# Mutations in an antibody Fv directed at a Paenibacillus EFTu/EF1A C-terminal domain protein

The binder covers a surface of strands and adjoining loops, where methionines and other nonpolar side chains lie among charged groups. This surface belongs to a translation elongation factor EFTu/EF1A C-terminal domain-containing protein from Paenibacillus, and the binder is an antibody Fv. All structures and binding outcomes here are computed, and none is measured.

Target sequence: MLEILAEINLLEETDGGMKRDGCSGMMPSFRVNDELIMCEILAADDQHQVFHRGKTYLVTIHLPYGEIFSDIIVPNYTFELNYGSRTVGKGTVINITQSKEKPK

Starting design: VH: EVQLVQSGAEVKKPGESLKISCKGSGYDVDESAIGWVRQMPGKGLEWMGLINLGDSLIEYSPSFQGQVTISADKSITTAYLQWSSLKASDTAMYYCARMGLFGRSAYSSWGQGTLVTVSS VL: DIVMTQTPLSSPVTLGQPASISCRSSQSFRYSNGRYKVSWLQQRPGQPPRLLIYEASNRFSGVPDRFSGSGAGTDFTLKISRVEAEDVGVYYCMQLSEYPYTFGGGTKVEIK

In silico complex, binder last:
Amino acid sequence: MLEILAEINLLEETDGGMKRDGCSGMMPSFRVNDELIMCEILAADDQHQVFHRGKTYLVTIHLPYGEIFSDIIVPNYTFELNYGSRTVGKGTVINITQSKEKPK
Amino acid sequence: EVQLVQSGAEVKKPGESLKISCKGSGYDVDESAIGWVRQMPGKGLEWMGLINLGDSLIEYSPSFQGQVTISADKSITTAYLQWSSLKASDTAMYYCARMGLFGRSAYSSWGQGTLVTVSS
Amino acid sequence: DIVMTQTPLSSPVTLGQPASISCRSSQSFRYSNGRYKVSWLQQRPGQPPRLLIYEASNRFSGVPDRFSGSGAGTDFTLKISRVEAEDVGVYYCMQLSEYPYTFGGGTKVEIK
Repeated sequence: MLEILAEINLLEETDGGMKRDGCSGMMPSFRVNDELIMCEILAADDQHQVFHRGKTYLVTIHLPYGEIFSDIIVPNYTFELNYGSRTVGKGTVINITQSKEKPK
Repeated sequence: EVQLVQSGAEVKKPGESLKISCKGSGYDVDESAIGWVRQMPGKGLEWMGLINLGDSLIEYSPSFQGQVTISADKSITTAYLQWSSLKASDTAMYYCARMGLFGRSAYSSWGQGTLVTVSS
Repeated sequence: DIVMTQTPLSSPVTLGQPASISCRSSQSFRYSNGRYKVSWLQQRPGQPPRLLIYEASNRFSGVPDRFSGSGAGTDFTLKISRVEAEDVGVYYCMQLSEYPYTFGGGTKVEIK
């Protein structure tokens, strides 16, 4: 398990983004290199539960499988967010907030 | 309304193959994952794995990795659970459940279950 | 793997009396924002599981308010304030924070 603090920006619909704004608790796929892994995106504070497209938000991202990419998912890493084959957003890692390796 | 309809009960012999299905409706496939759960007779629930219907990513529980195959056909909104060679210990009820990828409640919709009986 | 340990295994209860079910995790899985991805499920006899509580304390839509969830750290509780005949069944906690997702062993609620 890996948890990060990040900034994200969801794409406008005209740029290929979603037909609606994002929300805290959304679970797009996180792109690391050419792989997609599951994640959950949470507002960094309880005041901003909606992620308007085209705006930048501070978020926590919980990656249940992210630890296997801990050498790549580091501060300043830039990443894409996907629903299916569609890129719906992008982001930049600020900091690692939690990291747990799976038992062998 | 989200609905998950599973294929009917199966009676099989050890060594036979089997593929059971979970057909869904009332949700966006790109925002959904389907999990599979085993319940052995008189026992509790066991998470087997899931498939993200949008990108076809599959996650297996280590206990089931290499024992079953999870797959989907998103054109008909259907997930599958498959064995190449059944064992008597595969006798169980198998549930599918939808995990919405745009909300906070997970596994809020469940199929009716598929009873698989494997006996010689 | 995160082990979820439920107590009691069986809870015979008089109609109209409260029931309390405990779930303890082998590891903390607290998100940095204080959330816990713990769900409570109900399985009535002969039926599939049904979601009652998500994120430790949030009641799912259509679930009666006699069901409540609480907890933090490694200790989580499901309470039924007044047990009704329809509440007979097996209750499971489940963590959804780390793969593999894991269930508790179940608690059978039955009427005395």

Binder residues carry the prefix HC (heavy chain) or LC (light chain), and numbering is sequential along each chain. Each variant is built on the running best, initially the starting design, and compared with it.

## HC G103S + LC F29Q

Under HC G103S + LC F29Q, the interface is predicted to become much weaker. In the starting design, HC G103 in CDR-H3 only grazes target G25, and LC F29 in CDR-L1 grazes target K100. The variant cannot be placed reliably on the target, and such slight contacts do not explain the loss. Either mutation might disturb the shape of its loop.

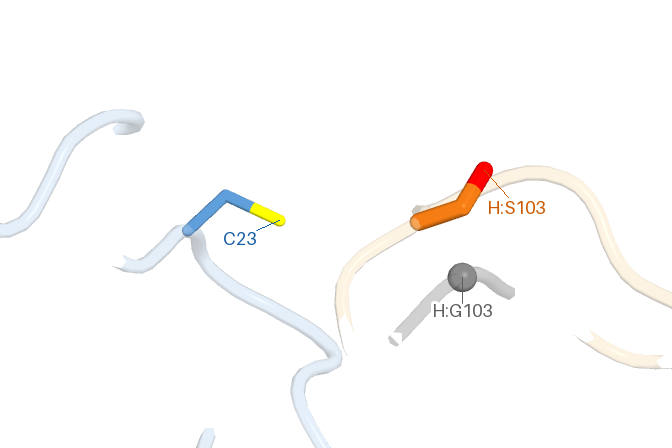
HC G103S is shown with target C23, with the old side chain gray, the new one orange and the target blue. Each close-up shows one of several predicted models, with close polar atoms joined by dashes; the text follows the consensus of the predictions, so the two can differ.

## HC G54D + HC F102L

After HC G54D + HC F102L, the binder is expected to hold the target far more loosely than the running best does. HC G54 lies lightly against target G84 and S85, while HC F102 rests on target M18, R20, G22, C23, M26 and Y83. No dependable complex emerges, so crowding by the aspartate and altered packing by the leucine both remain possible causes.

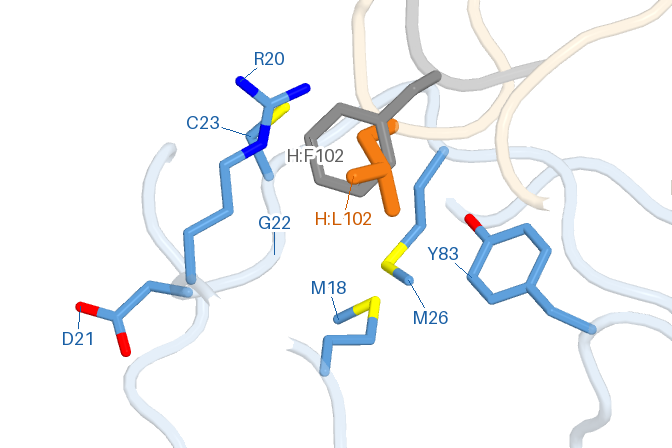
HC F102L is shown among target M18, R20, C23, M26 and Y83.

## HC G54S + HC L101F

Should HC G54S + HC L101F be made, predicted recognition deteriorates sharply. HC L101 lies against target M27, shares a main-chain hydrogen bond with it, and also bonds through its backbone to target Y83. The variant's placement is uncertain, but a phenyl ring could displace these bonds, and serine may crowd the approach of HC G54 to target G84.

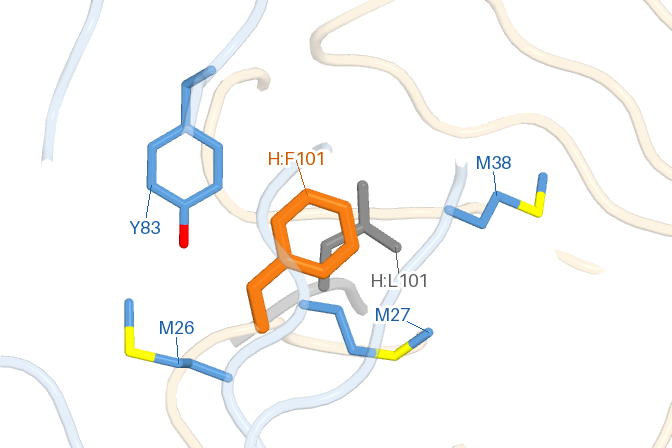
HC L101F appears with target M26, M27, M38 and Y83.

## HC D55M + LC F29E

For HC D55M + LC F29E, computed binding shows a large loss relative to the running best. HC D55 in CDR-H2 hydrogen-bonds to target S29 and leans on target L36, and methionine is a poor substitute in such a bond. A glutamate replacing LC F29 could in principle attract target K100, but there is no trustworthy pose to show this.

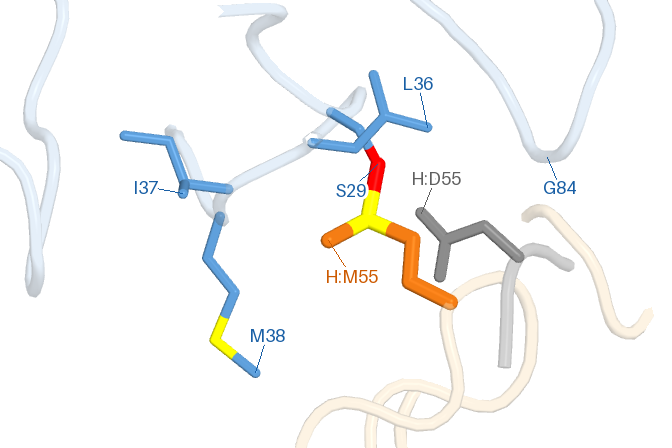
HC D55M is drawn beside target S29, L36, I37 and M38.

## HC G54Q + LC S97L

Under HC G54Q + LC S97L, the modelled interface becomes much weaker, with no reliable geometry. LC S97 in CDR-L3 bonds to target H62 through both backbone and side chain, and leucine lacks the hydroxyl. Glutamine adds bulk near target G84 and S85. Aspartate, serine and glutamine at HC 54 all accompany losses, suggesting a preference for glycine, although none is tested alone.

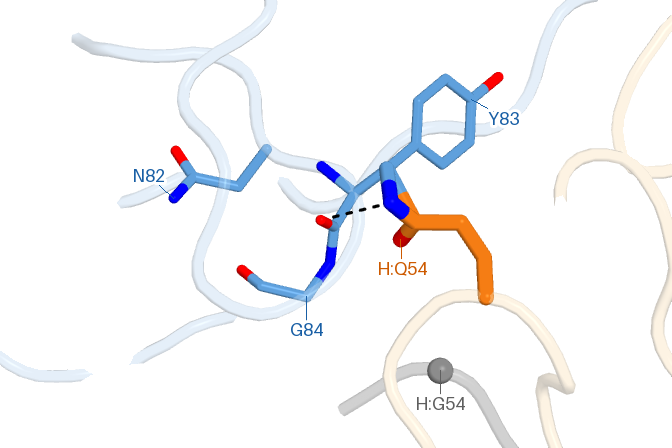
HC G54Q is shown with target N82, Y83 and G84.

## HC L57A + HC G103Q

After HC L57A + HC G103Q, the predicted hold on the target is far looser. HC L57 sits against target I37, which alanine may be too short to reach, and glutamine introduces a long side chain where HC G103 skims target G25. The new contacts cannot be determined, and either mutation could be responsible.

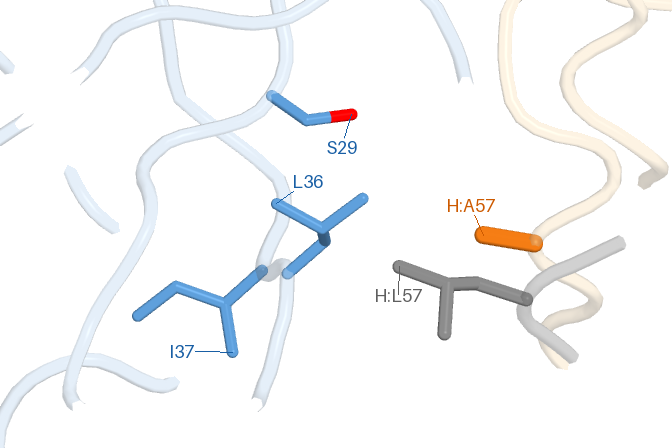
HC L57A appears alongside target S29, L36 and I37.

## HC D30F + LC E98Y

Should HC D30F + LC E98Y be made, recognition is expected to deteriorate greatly. LC E98 touches target M1 and forms a salt bridge with target K100, which tyrosine cannot reproduce. HC D30 in CDR-H1 only brushes target Y83 and G84. No credible pose results, and the removal of two negative charges is just one possible reason. The starting design remains the running best.

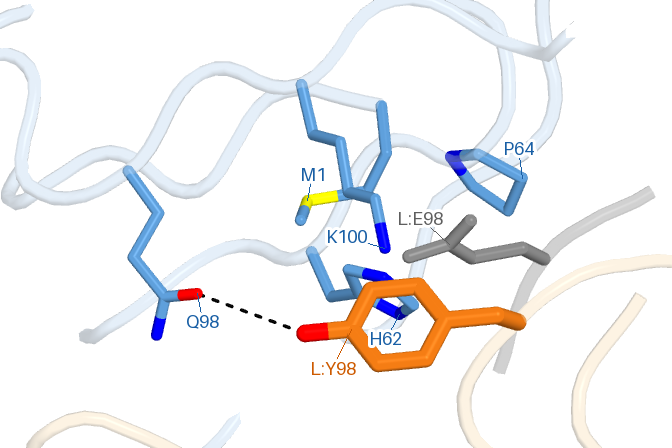
LC E98Y is drawn with target M1, H62, P64 and K100.

## LC S32H + LC E55K

For LC S32H + LC E55K, computed binding shows a gain over the running best, and both mutations are carried forward. LC E55 in CDR-L2 sits close to the similarly charged target E40, whereas the lysine lightly touches target S24. LC S32 hydrogen-bonds to target E3 and T97, whereas the histidine has no lasting partner. Relief of repulsion plausibly outweighs the lost bonds, though the mutations are not separated.

The pose also shifts. HC E59 gains a hydrogen bond to target Y65, and HC F102 exchanges contact with target M26 for D21. The backbone bonds from LC S28 and LC R30 to target K100 and Q98 disappear, and LC R30 approaches the positive charge of target K100.

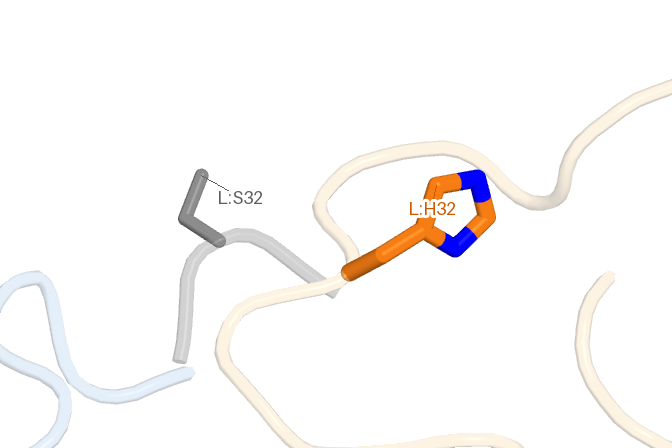
LC S32H is shown with the old binder laid onto the new pose and no target residue near enough to draw.

## HC E59W

Under HC E59W, the interface is predicted to become much weaker. The CDR-H2 glutamate contacts and hydrogen-bonds to target Y65 and forms a salt bridge with target K102. Tryptophan spreads over target M38, P64 and Y65 but makes neither polar interaction, and HC F102 loses touch with target D21. This single mutation suggests that nonpolar contact cannot replace the carboxylate's bonds here.

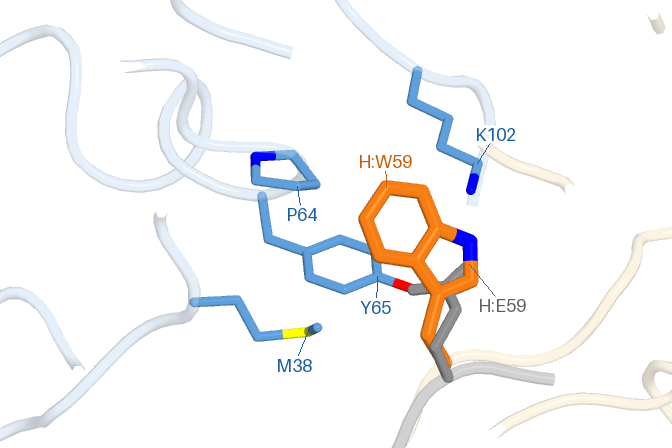
HC E59W is shown among target M38, P64, Y65 and K102.

## HC E59R + HC G103N

After HC E59R + HC G103N, the binder is expected to hold on far more loosely. Arginine reverses the charge facing target K102, while asparagine enlarges a residue that skirts the target loop from C23 to M26. Repulsion and crowding are reasonable inferences, but the variant has no reliable pose in which to check them.

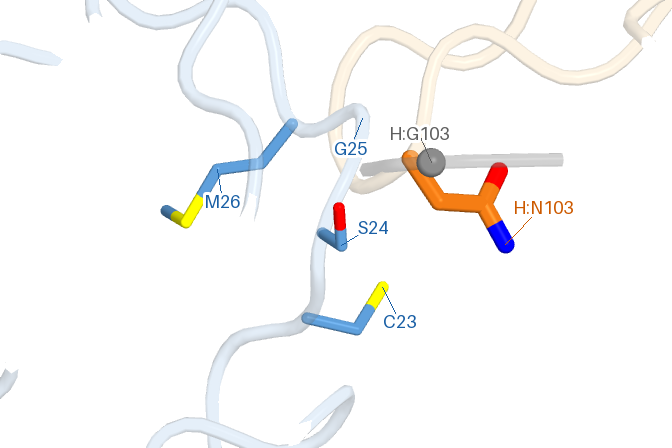
HC G103N, with the variant laid onto the earlier design's pose, appears beside target C23, S24, G25 and M26.

## HC E31Q + HC G103S

Should HC E31Q + HC G103S be made, modelled recognition deteriorates markedly. Glutamine preserves the contact of HC E31 with target Y83 but removes its charge. Serine grazes only target C23, where glycine runs along C23 to M26, and LC R30 no longer lies near target K100. These modest changes explain little, although serine, glutamine and asparagine at HC 103 all accompany losses, consistent with a turn that favors glycine.

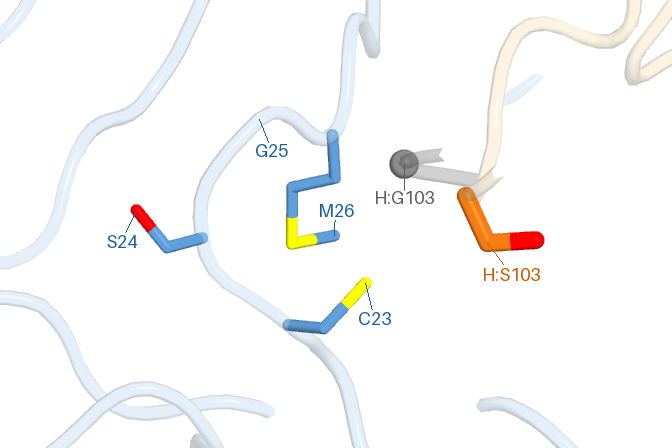
HC G103S is drawn with target C23, S24, G25 and M26.

## HC L57W + HC L101D

For HC L57W + HC L101D, the predicted result is a large loss of binding, without a dependable pose. HC L57 rests on target I37 and M38, where tryptophan may be too large. Aspartate replaces the leucine lying against target M27, and burying a charge against methionine is likely to be costly.

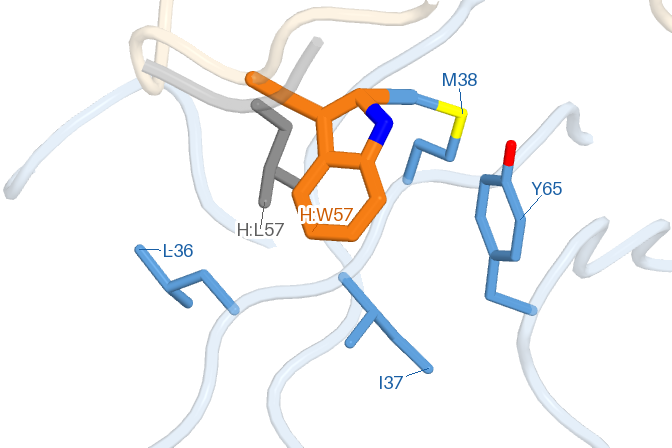
HC L57W appears with target L36, I37, M38 and Y65.

## LC Y31V + LC G34K

Under LC Y31V + LC G34K, the computed interface becomes neither appreciably stronger nor weaker, and the pair is not retained. LC Y31 contacts target E3 and H62, and LC G34 brushes target D46, but neither replacement finds a steady partner. Meanwhile LC H32 settles against target T60, and LC R30 is no longer close to target K100. This part of CDR-L1 may contribute little, or these adjustments may offset the losses.

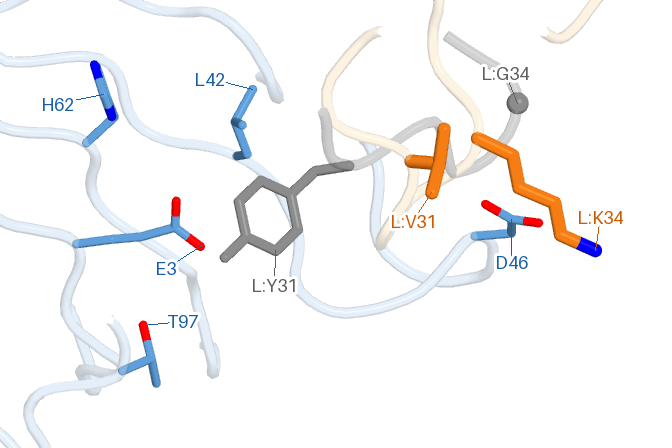
LC Y31V + LC G34K is shown with target E3, L42, D46, H62 and T97.

## LC R35H + LC Y99F

After LC R35H + LC Y99F, the binder is predicted to hold the target more tightly, and both mutations join the running best. Histidine keeps the arginine's contact with target Q49 and adds a hydrogen bond to it. Phenylalanine keeps the tyrosine's contact with target P64 and also meets target M38, a nonpolar pairing that may suit a ring without a hydroxyl. Elsewhere, HC E31 gains a salt bridge to target R86, and LC R30 leaves the vicinity of target K100. Neither mutation can be credited alone.

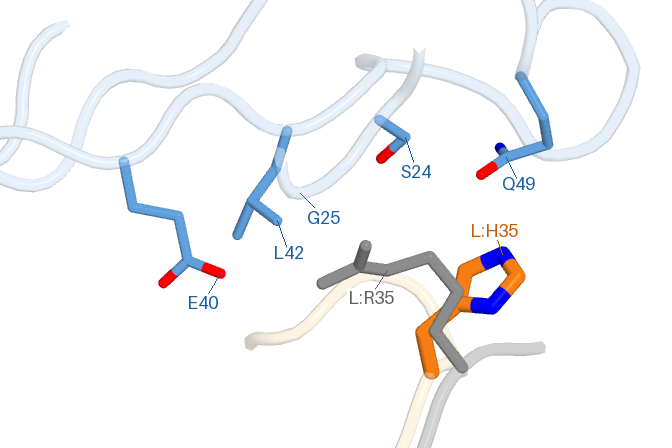
LC R35H is drawn with target S24, E40, L42 and Q49.

## HC L101I + HC S105G

Should HC L101I + HC S105G be made, predicted recognition deteriorates severely, and the binder's placement becomes uncertain. Isoleucine branches next to the backbone through which HC L101 bonds to target M27 and Y83, and could strain that arrangement. HC S105 has only marginal contact with target G25 and E40, but glycine there could loosen CDR-H3.

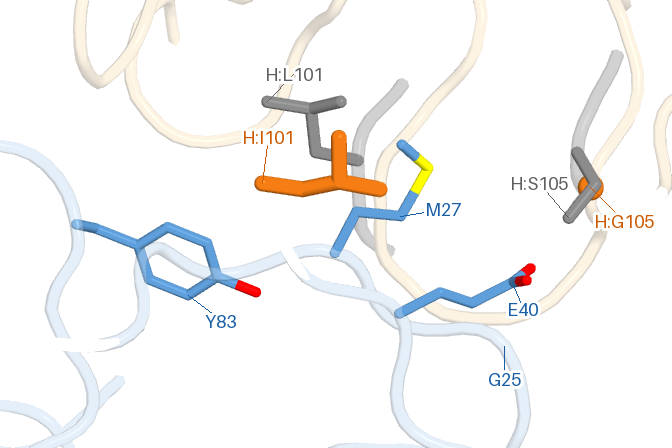
HC L101I + HC S105G appears with target G25, M27, E40 and Y83.

## HC F102E

For HC F102E, computed binding shows a gain over the running best, and the mutation is kept. Phenylalanine lies against target M18, R20 and Y83, whereas glutamate makes a main-chain hydrogen bond with target C23. Nearby, HC R104 now bonds to the backbone of target D21 and rests against target R20 despite their like charges. The benefit appears to come from a better seating of CDR-H3. The acid may also temper the local positive charge, although it forms no salt bridge with the target.

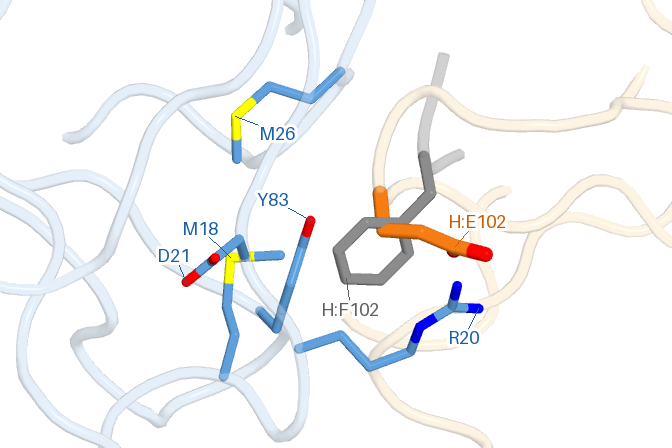
HC F102E is shown among target M18, R20, D21, M26 and Y83.

## HC D55Y + LC N33Q

Under HC D55Y + LC N33Q, the interface is expected to become much weaker. Tyrosine retains the contact of HC D55 with target L36 but loses the hydrogen bond to target S29. LC N33 bonds to the backbone of target A43 and, through its own backbone, to target Q49, while the longer glutamine merely rests on A43. The loss may reflect these missing bonds and wider disturbance: HC R104 and LC Y31 lose their packing with target R20 and L42, respectively, and LC K55 loses its bond to the backbone of target S24.

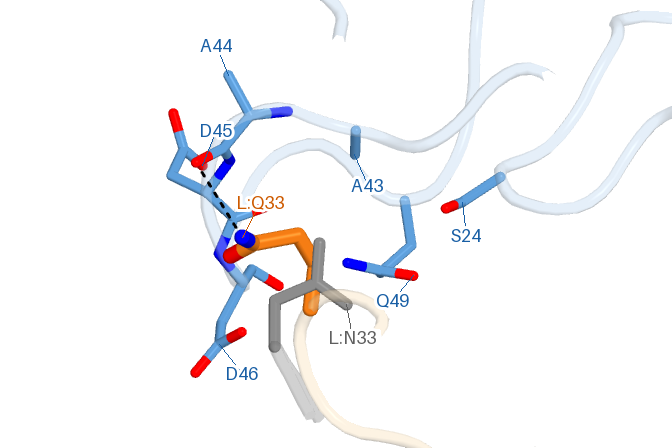
LC N33Q is drawn beside target A43, A44, D45, D46 and Q49.

## HC D55R + HC E102D

After HC D55R + HC E102D, the modelled binder holds on far more loosely than the running best does. Arginine reaches target L36 and G84 but gives up the bond to target S29. Aspartate at HC 102 loses the main-chain bond with target C23 and only skims target R20, C23, M26 and Y83. Negative charge alone may therefore be insufficient there, though the accompanying mutation could account for the loss.

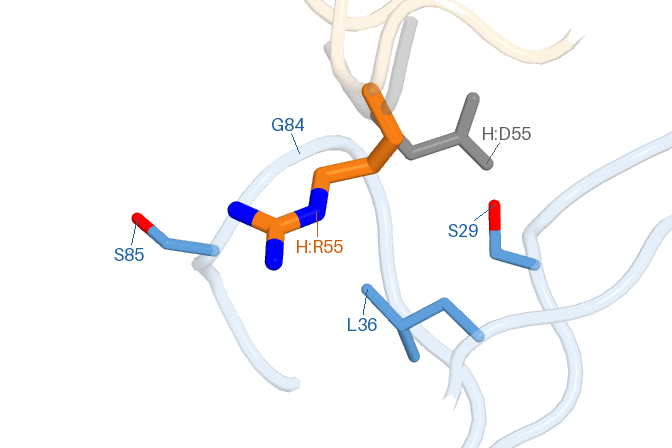
HC D55R appears with target S29, L36, G84 and S85.

## The resulting design and the preferences of the target

The overall best design carries HC F102E + LC S32H + LC R35H + LC E55K + LC Y99F, and its predicted binding is far better than that of the starting design.

Final sequence: VH: EVQLVQSGAEVKKPGESLKISCKGSGYDVDESAIGWVRQMPGKGLEWMGLINLGDSLIEYSPSFQGQVTISADKSITTAYLQWSSLKASDTAMYYCARMGLEGRSAYSSWGQGTLVTVSS VL: DIVMTQTPLSSPVTLGQPASISCRSSQSFRYHNGHYKVSWLQQRPGQPPRLLIYKASNRFSGVPDRFSGSGAGTDFTLKISRVEAEDVGVYYCMQLSEFPYTFGGGTKVEIK

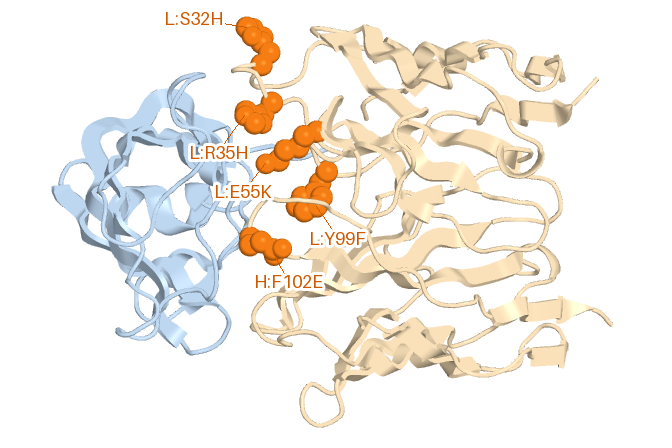
The whole final complex is shown with the target pale blue, the binder pale orange and the side chains that differ from the start as orange spheres.

The predictions favor a CDR-H3 that meets the target backbone to backbone, with leucine at HC 101 against target M27 and glutamate at HC 102 beside target C23. HC M99 adds packing on target M27, and HC R104 bonds to target D21. Around this loop, the favored design places acids at HC 55 and HC 59 to hydrogen-bond with target S29 and Y65, and at HC 28 and HC 31 to face the basic patch of target K19 and R86. Leucine at HC 57 covers target I37 and M38.

On the light chain, the predictions favor positive charge around target E40, which pairs with LC R30 and LC K37, together with lysine in place of the acid at LC 55. Asparagine at LC 33 and histidine at LC 35 engage the target loop bearing A43 and Q49, and phenylalanine at LC 99 covers target P64.

The predictions argue against replacing the glycines at HC 54 and HC 103, altering the leucines at HC 57 and HC 101, or trading the hydrogen bonds of HC D55 and HC E59 for bulk. Only the preferences at HC 59 and HC 102 rest on single mutations; the others are inferred from paired mutations or modelled contacts.